Side-chain swaps in a minibinder against a Bacteriovoracales HPt domain-containing protein

The surface that the binder covers on this HPt domain-containing protein from Bacteriovoracales is largely helical, with aromatic and aliphatic side chains set among polar and charged ones. The binder is a helical miniprotein of 88 residues. All structures are computed, and each change in binding reflects a prediction for the modelled interface, not a measurement.

Target sequence: MNELELKKFQARNLQGRMKHLSHQLEYLKVNPEDWDNFQSIINMKFNHLINDSISLGSIEAANYLALLQNHLNENFNNETITIVKDQFDEVLDALDGLGVELLINTEMQSEFTH

Starting binder sequence: MELVKKFKKFEKLVNEVAGKSAPAFLLGSVANDLMVAIINSSIKIVEDAGLDFSEETYDEALEEFLENNPDVLDALEELIEEMEEELN

This is the structural model for those sequences.
Amino acid sequence: MNELELKKFQARNLQGRMKHLSHQLEYLKVNPEDWDNFQSIINMKFNHLINDSISLGSIEAANYLALLQNHLNENFNNETITIVKDQFDEVLDALDGLGVELLINTEMQSEFTH
Amino acid sequence: MELVKKFKKFEKLVNEVAGKSAPAFLLGSVANDLMVAIINSSIKIVEDAGLDFSEETYDEALEEFLENNPDVLDALEELIEEMEEELN
């Protein structure tokens, strides 16, 4: 089993799932009245990301995710959502510390745009 | 690998539908959960076969998984149609 290749693949999957979650939080920023309806889904996604970060070997990423999750649940508003989305970069940095050489699709596209 | 190509289309749609509307929120969440389950099942096939993990062995396992699980493939195809409707 190529352990490093599998770890890289799984970390990129986590990155994509975080990007999906970020888009869902952006929807809730524009439609805050839907929080009551979608809160349990958002929390389930955080819980899965936390568990999978631990399984991948990053307690640091898991701790960051848990802090962001708690902050969002305590103070759901536009400012909190912005903070949570901005702090996803810190979670990605923690995951990159596993030596998995994350490639951010946005960076690749930025290089293409000149 | 026809089923692998279909799954990659599915992955792209999951990312595109994220956060577009309230129906897309729910649809995207269900589709994302199925995506993760299919990926994890394909990784398990590579591991159970004692193969080295690579893009090739993963794609072969993914094709095999979808071929052997027509109920999963049917759900995948239905979600593709629903996500395409939401994006159009």

Each design applies one or more swaps to the best binder so far, called the parent, and is compared with it. The starting binder is the first parent.

The first design swaps Leu51 to Ala and Asp52 to Asn in a binder loop, and likely binds on par with the parent. Position 51 grazes the target's Met1 with either side chain, and Asn52 keeps the hydrogen bond that Asp52 makes to the Met1 backbone. Neither the leucine's bulk nor the aspartate's charge seems necessary. The parent is retained.

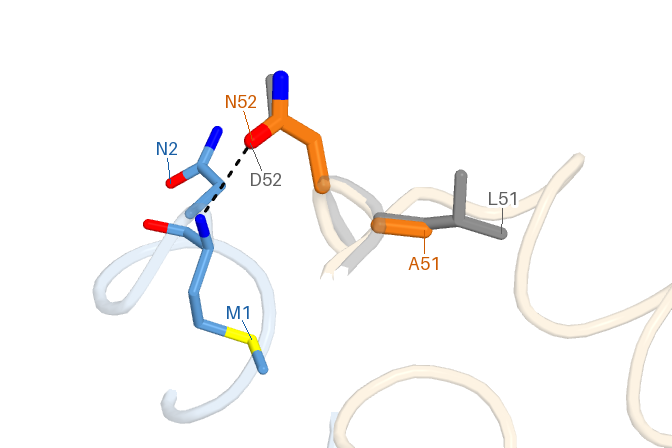
Leu51 to Ala and Asp52 to Asn with target Met1 and Asn2, showing old side chains in gray, new ones in orange and target residues in blue. In every panel, a dashed line is a polar contact in that particular model; the discussion ignores those that don't recur across predictions.

With Val46 to Ala in its second helix, the binder is predicted to hold the target just as firmly. Neither residue makes a lasting contact with the target, so the shorter side chain leaves the interface with little to lose. The swap is not kept.

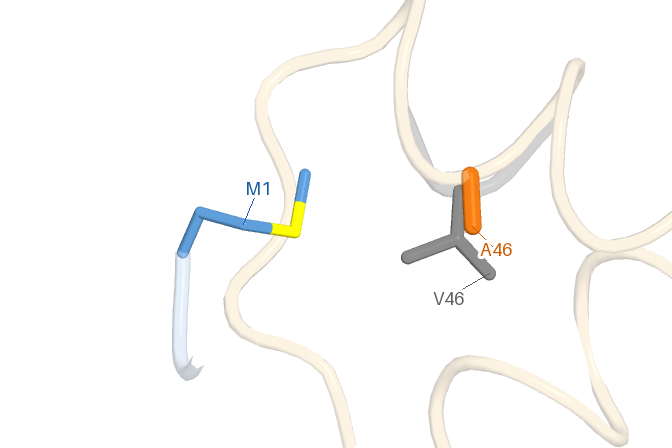
Val46 to Ala, with target Met1.

The next swap is Ala22 to Ser, in the same helix, and the predicted outcome is a decline in binding. The backbone hydrogen bond to target Tyr27 survives, but the alanine's contact with target Phe38 does not. A hydroxyl is probably a poor neighbour for that nonpolar ring, and Ala22 stays.

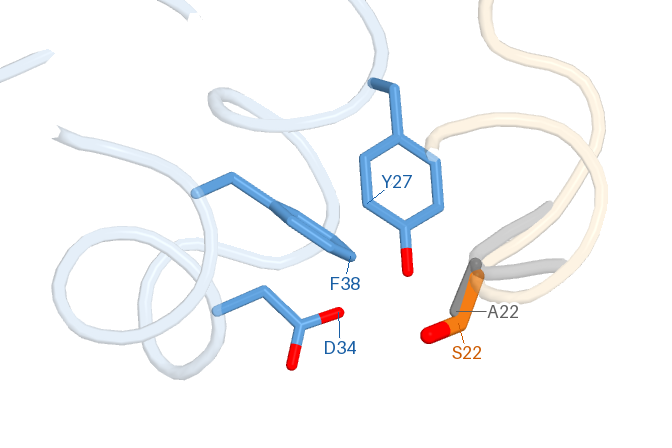
Ala22 to Ser, with target Tyr27, Asp34 and Phe38.

Asp52 to Glu gives a binder whose computed affinity is probably indistinguishable from the parent's. The longer side chain gives up the hydrogen bond to the target's Met1 backbone and only brushes Met1 and Asn2. That bond appears to contribute little, and the parent stands.

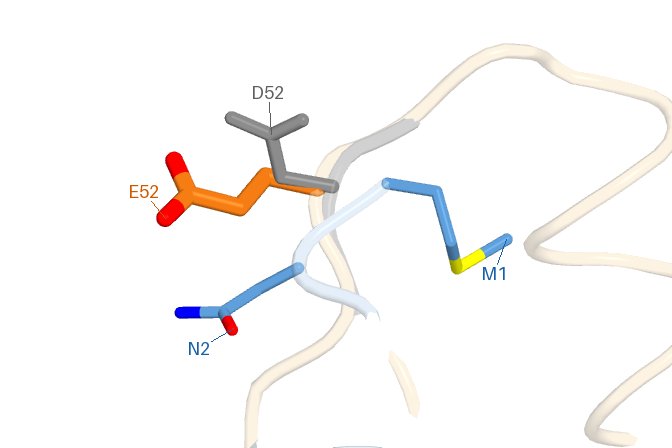
Asp52 to Glu, with target Met1 and Asn2.

A design combining Phe25 to Ile, in the second helix, with Tyr58 to Thr, in the third, is expected to associate far less readily. Phe25 lies against target Gln24, Tyr27, Leu28, Phe38, Ile41 and Ile42, whereas isoleucine reaches only Tyr27, Leu28 and Phe38. Thr58 scarcely meets target Phe9, on which the tyrosine rests. Binder Leu26 also loses Phe38, although the backbone of binder Ser29 gains a hydrogen bond to target Lys45. Both smaller side chains plausibly leave nonpolar surface uncovered, but their shares cannot be separated. Neither is kept.

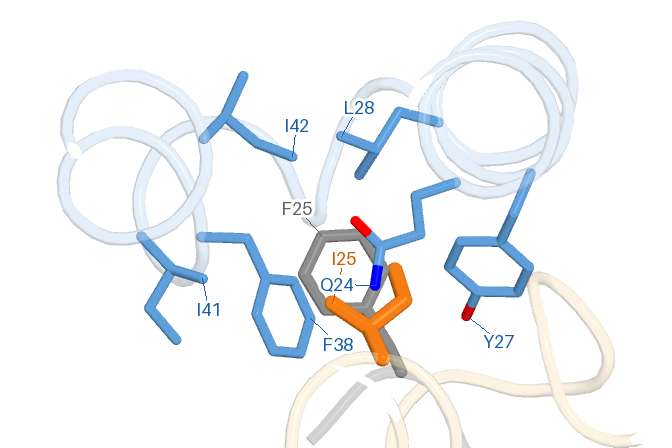
Phe25 to Ile, with target Gln24, Tyr27, Leu28, Phe38, Ile41 and Ile42.

Asp52 to His with Phe53 to Leu, both in the loop, likely makes a much poorer binder. In the parent, Asp52 bonds to the target's Met1 backbone and Phe53 lies across target Glu5, Leu6 and Phe9. The variant cannot be placed reliably on the target, so its contacts are unknown. Since position 52 tolerates asparagine and glutamate, loss of the phenyl ring is a reasonable suspect, but the histidine may also matter. Both swaps are dropped.

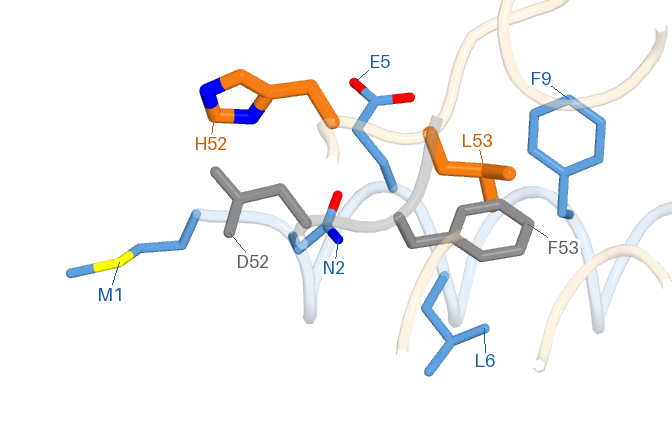
Asp52 to His and Phe53 to Leu, with target Met1, Asn2, Glu5, Leu6 and Phe9.

With Leu51 to Tyr and Phe53 to Tyr, the modelled binder holds the target far less firmly. Tyr51 skims target Met1 as the leucine does. Tyr53 keeps Glu5, Leu6 and Phe9 and adds Met1, while binder Ile39 picks up target Asn13. These contacts do not explain the decline. A poorly accommodated hydroxyl at 53 or excess bulk at 51 is possible, and the parent is unchanged.

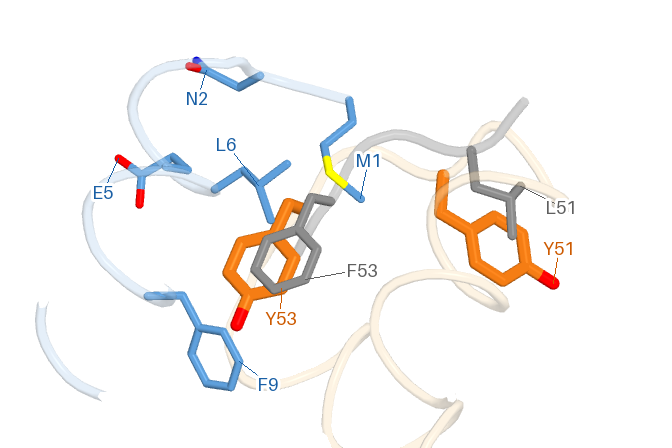
Leu51 to Tyr and Phe53 to Tyr, with target Met1, Asn2, Glu5, Leu6 and Phe9.

Asn32 to Glu is made in the second helix, and the predicted outcome is an improvement. Asparagine only just reaches target Arg17, His20 and Lys45. Glutamate settles against Arg17 and His20 and forms a salt bridge with Lys45, and the backbone of binder Phe25 gains a hydrogen bond to target Gln24. Closer packing and a charge that complements this basic patch could both contribute. This design becomes the parent.

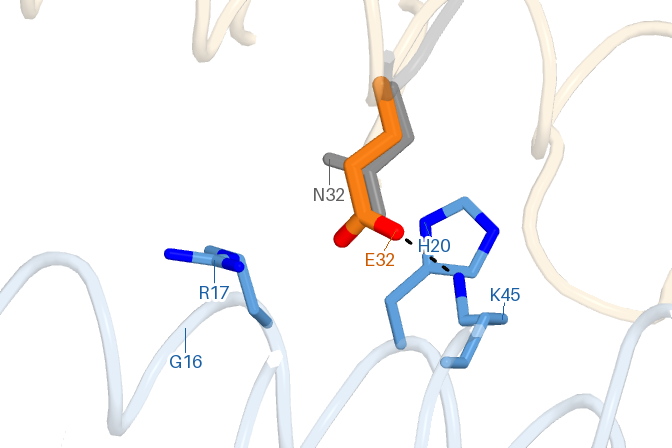
Asn32 to Glu, with target Gly16, Arg17, His20 and Lys45.

Val14 to Ala in the first helix, together with Ala18 to Leu in the following loop, probably loosens the predicted complex. Ala14 loses the valine's faint contact with target His20, and Leu18 meets His20 and Gln24 where the alanine meets His20 and His23. Binder Asn15 and Glu32 gain hydrogen bonds to His20, which evidently do not compensate. The redistributed bulk may fit less well around that histidine, and neither swap is carried forward.

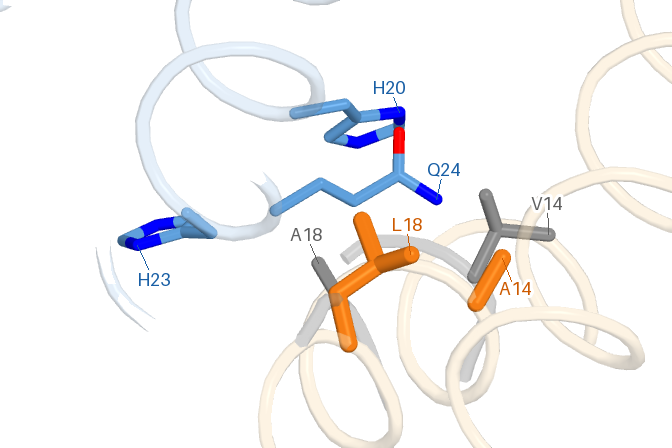
Val14 to Ala and Ala18 to Leu, with target His20, His23 and Gln24.

The Glu32 to His variant is expected to associate far less readily than the parent. Histidine still lies against target Arg17 and His20, but the salt bridge to Lys45 becomes a hydrogen bond, and the bond from the binder's Phe25 backbone to target Gln24 disappears. A rigid polar ring with no negative charge may fit awkwardly among these basic groups. Glu32 stays.

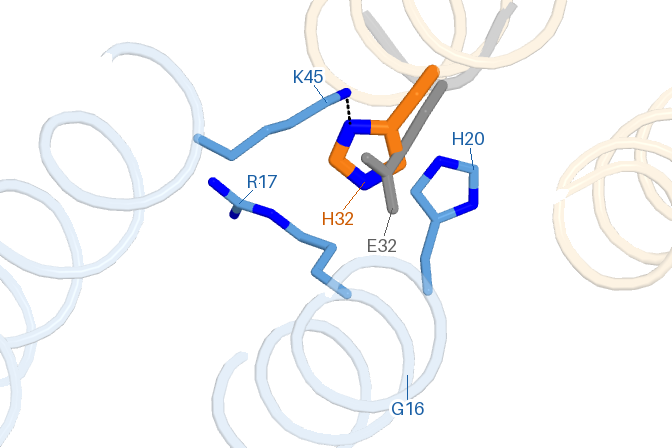
Glu32 to His, with target Gly16, Arg17, His20 and Lys45.

Leu26 to Phe with Glu32 to Lys, both in the second helix, likely yields a much poorer binder. Position 26 stays marginal, with leucine grazing target Ile41 and phenylalanine grazing Phe38 and Ile41. Lys32 keeps contact with target Arg17 and His20 but cannot pair with Lys45. Repulsion between like charges is a plausible cause, although a cost from Phe26 is not excluded. The pair is discarded.

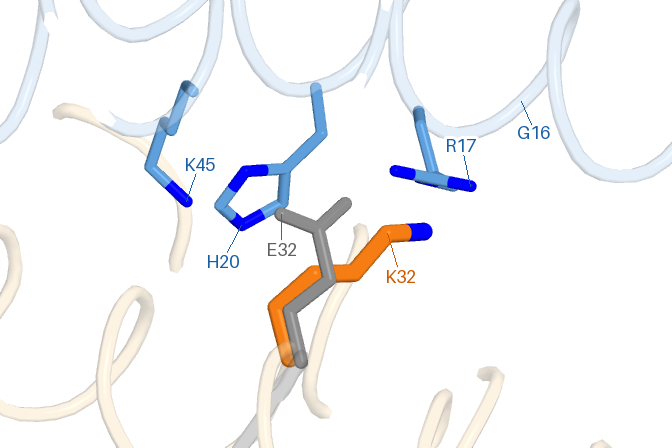
Glu32 to Lys, with target Gly16, Arg17, His20 and Lys45.

With Phe25 to Met and Phe53 to Trp, the binder is predicted to hold the target about as firmly. Met25 retains target Gln24, Tyr27, Leu28 and Phe38, while giving up Ile41, Ile42 and the backbone bond to Gln24. Trp53 covers target Glu5, Leu6 and Phe9 as phenylalanine does. Both sites seem to accept another large, mostly nonpolar residue, unless a gain at one masks a loss at the other. The parent is retained.

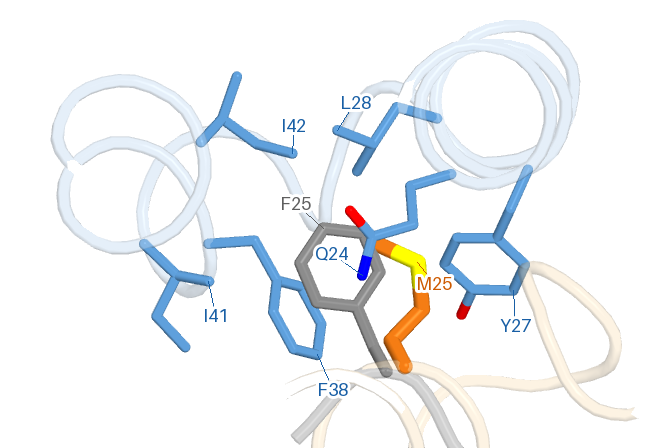
Phe25 to Met, with target Gln24, Tyr27, Leu28, Phe38, Ile41 and Ile42.

Glu32 to Tyr and Tyr58 to Trp are made together, and the predicted outcome is a large decline. Tyr32 lies against target Arg17 and His20 and hydrogen-bonds to Arg17, but the Lys45 salt bridge goes, as does the bond between binder Phe25 and target Gln24. Trp58 still rests on target Phe9. The resemblance to the histidine variant suggests that a ring is unwelcome at 32, though the tryptophan may add to the loss. Neither is kept.

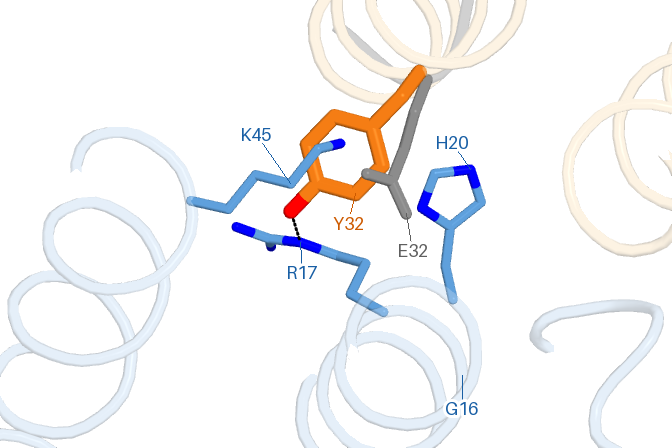
Glu32 to Tyr, with target Gly16, Arg17, His20 and Lys45.

Ala22 to Leu with Ile39 to Ser, both in the second helix, probably gives a far looser complex in the model. Leu22 keeps contact with target Phe38 but loses the backbone hydrogen bond to Tyr27. Ile39 sits against target Phe9, whereas the small, polar serine only brushes Phe9 and Asn13. Uncovering Phe9 is a plausible cost, but neither swap is tested alone. The parent stands.

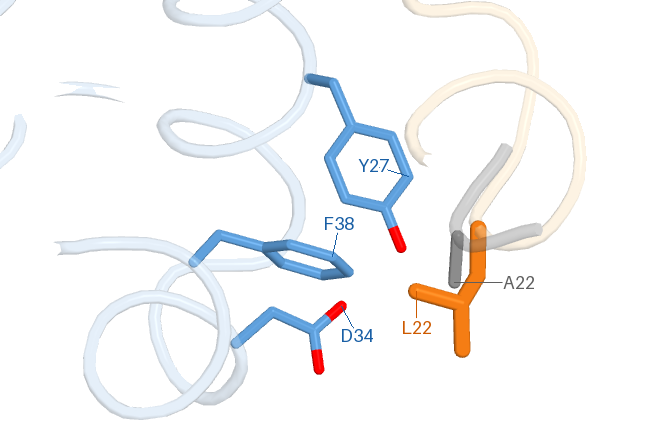
Ala22 to Leu, with target Tyr27, Asp34 and Phe38.

The design carrying Ala22 to Phe and Tyr58 to Met is expected to associate about as readily as the parent. Phe22 also gives up the bond to target Tyr27, but spreads over Asp34, Asn37 and Phe38, and Met58 maintains contact with target Phe9. Position 22 therefore need not be small, and position 58 need not be aromatic, at least in this pairing. The swaps are not carried forward.

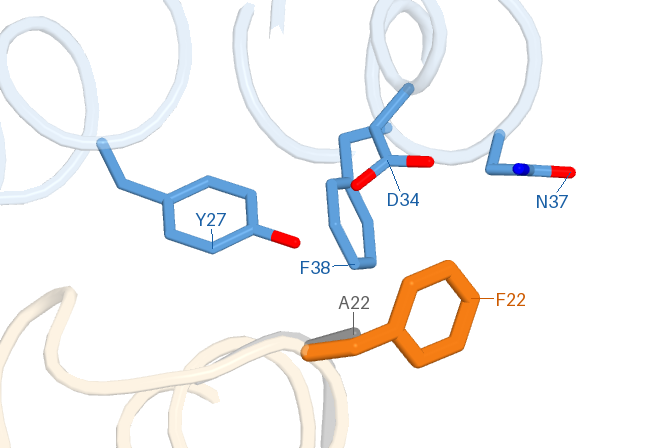
Ala22 to Phe, with target Tyr27, Asp34, Asn37 and Phe38.

Glu32 to Leu likely leaves the binder on par with the parent. Leucine lies against target Arg17 and His20 but forms no salt bridge with Lys45. A negative charge thus seems dispensable when a compact nonpolar side chain takes its place, and loss of the bridge alone cannot account for the other declines at this position. The parent keeps Glu32.

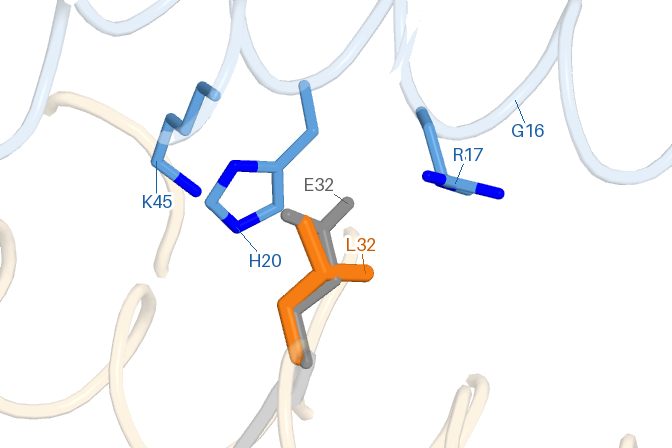
Glu32 to Leu, with target Gly16, Arg17, His20 and Lys45.

With Asn15 to Met in the first helix and Glu32 to Leu, the binder is predicted to hold the target more firmly. Asn15 has no persistent target contact, whereas methionine reaches Lys19, His20 and Phe112, the last in the target's C-terminal tail. Leu32 meets His20 and Phe112 but leaves Arg17 and Lys45, and binder Glu11 and Met35 also gather around Phe112. Because Leu32 alone makes no difference, the gain points to Met15, probably through a new nonpolar seat for that ring. Whether it requires Leu32 is untested. This design becomes the parent.

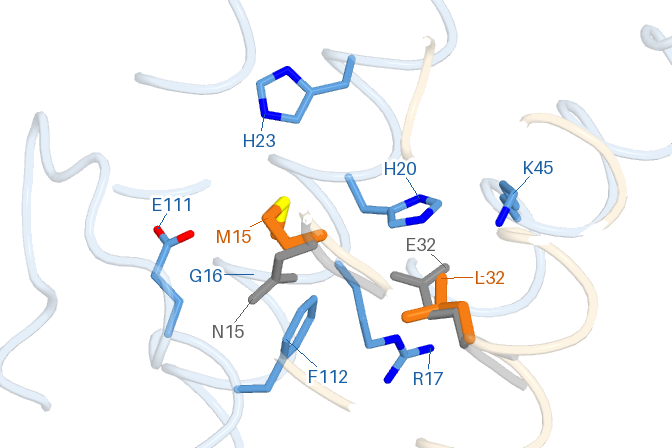
Asn15 to Met and Glu32 to Leu, with target Arg17, His20, His23, Lys45, Glu111 and Phe112.

Ser29 to Asp is made in the second helix, and the predicted outcome is a decline. The serine's hydrogen bond to target Gln24 gives way to a salt bridge with Lys45. Binder Glu11 and Met15 lose target Phe112, and the backbone of binder Val14 loses its hydrogen bond to target His20. The new ion pair may shift the binder at the expense of these first-helix contacts. Ser29 stays.

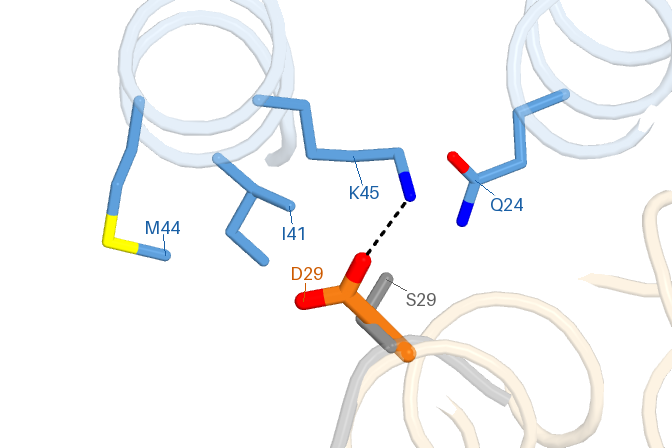
Ser29 to Asp, with target Gln24, Ile41, Met44 and Lys45.

The best design overall differs from the start by Asn15 to Met and Asn32 to Leu, the latter by way of glutamate. It is predicted to bind far better than the starting binder, and its interface is modelled with confidence.

Final binder sequence: MELVKKFKKFEKLVMEVAGKSAPAFLLGSVALDLMVAIINSSIKIVEDAGLDFSEETYDEALEEFLENNPDVLDALEELIEEMEEELN

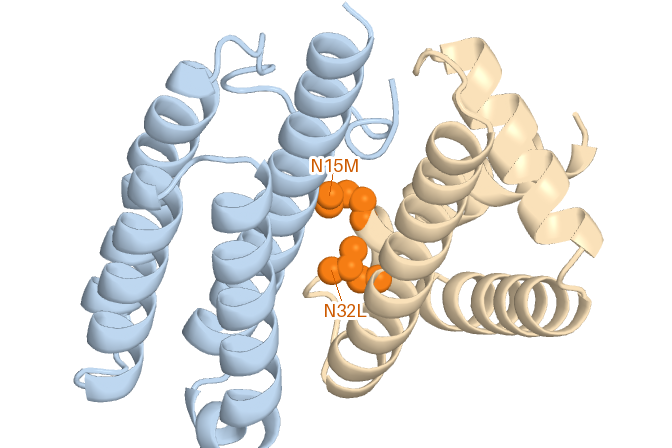
The whole final complex, with the target in pale blue, the binder in pale orange and the side chains that differ from the start as orange spheres.

The predictions favor a binder that covers the target's nonpolar patches. Around target Tyr27, Leu28 and Phe38, they favor phenylalanine, or possibly methionine, at binder position 25 and a nonpolar residue at 22. Target Leu6 and Phe9 are covered by binder Ile39, Ile43, Phe53 and Tyr58, with tryptophan at 53 and methionine at 58 tolerated in paired swaps. Near target His20, the predictions favor glutamate or leucine at binder position 32, and most of all Leu32 with Met15, which join Glu11 and Met35 in engaging target Phe112. A small hydrogen-bonding serine suits binder position 29, opposite target Gln24, while positions 46, 51 and 52 accept the modest changes tried.

The single swaps to avoid are serine at 22, aspartate at 29 and histidine at 32. Paired swaps also argue, less directly, against lysine or tyrosine at 32, isoleucine at 25, leucine or tyrosine at 53, small polar residues at 39 or 58, and moving bulk from 14 to 18. An added hydrogen bond or salt bridge does not by itself raise predicted affinity, and appears useful only when the surrounding packing is preserved.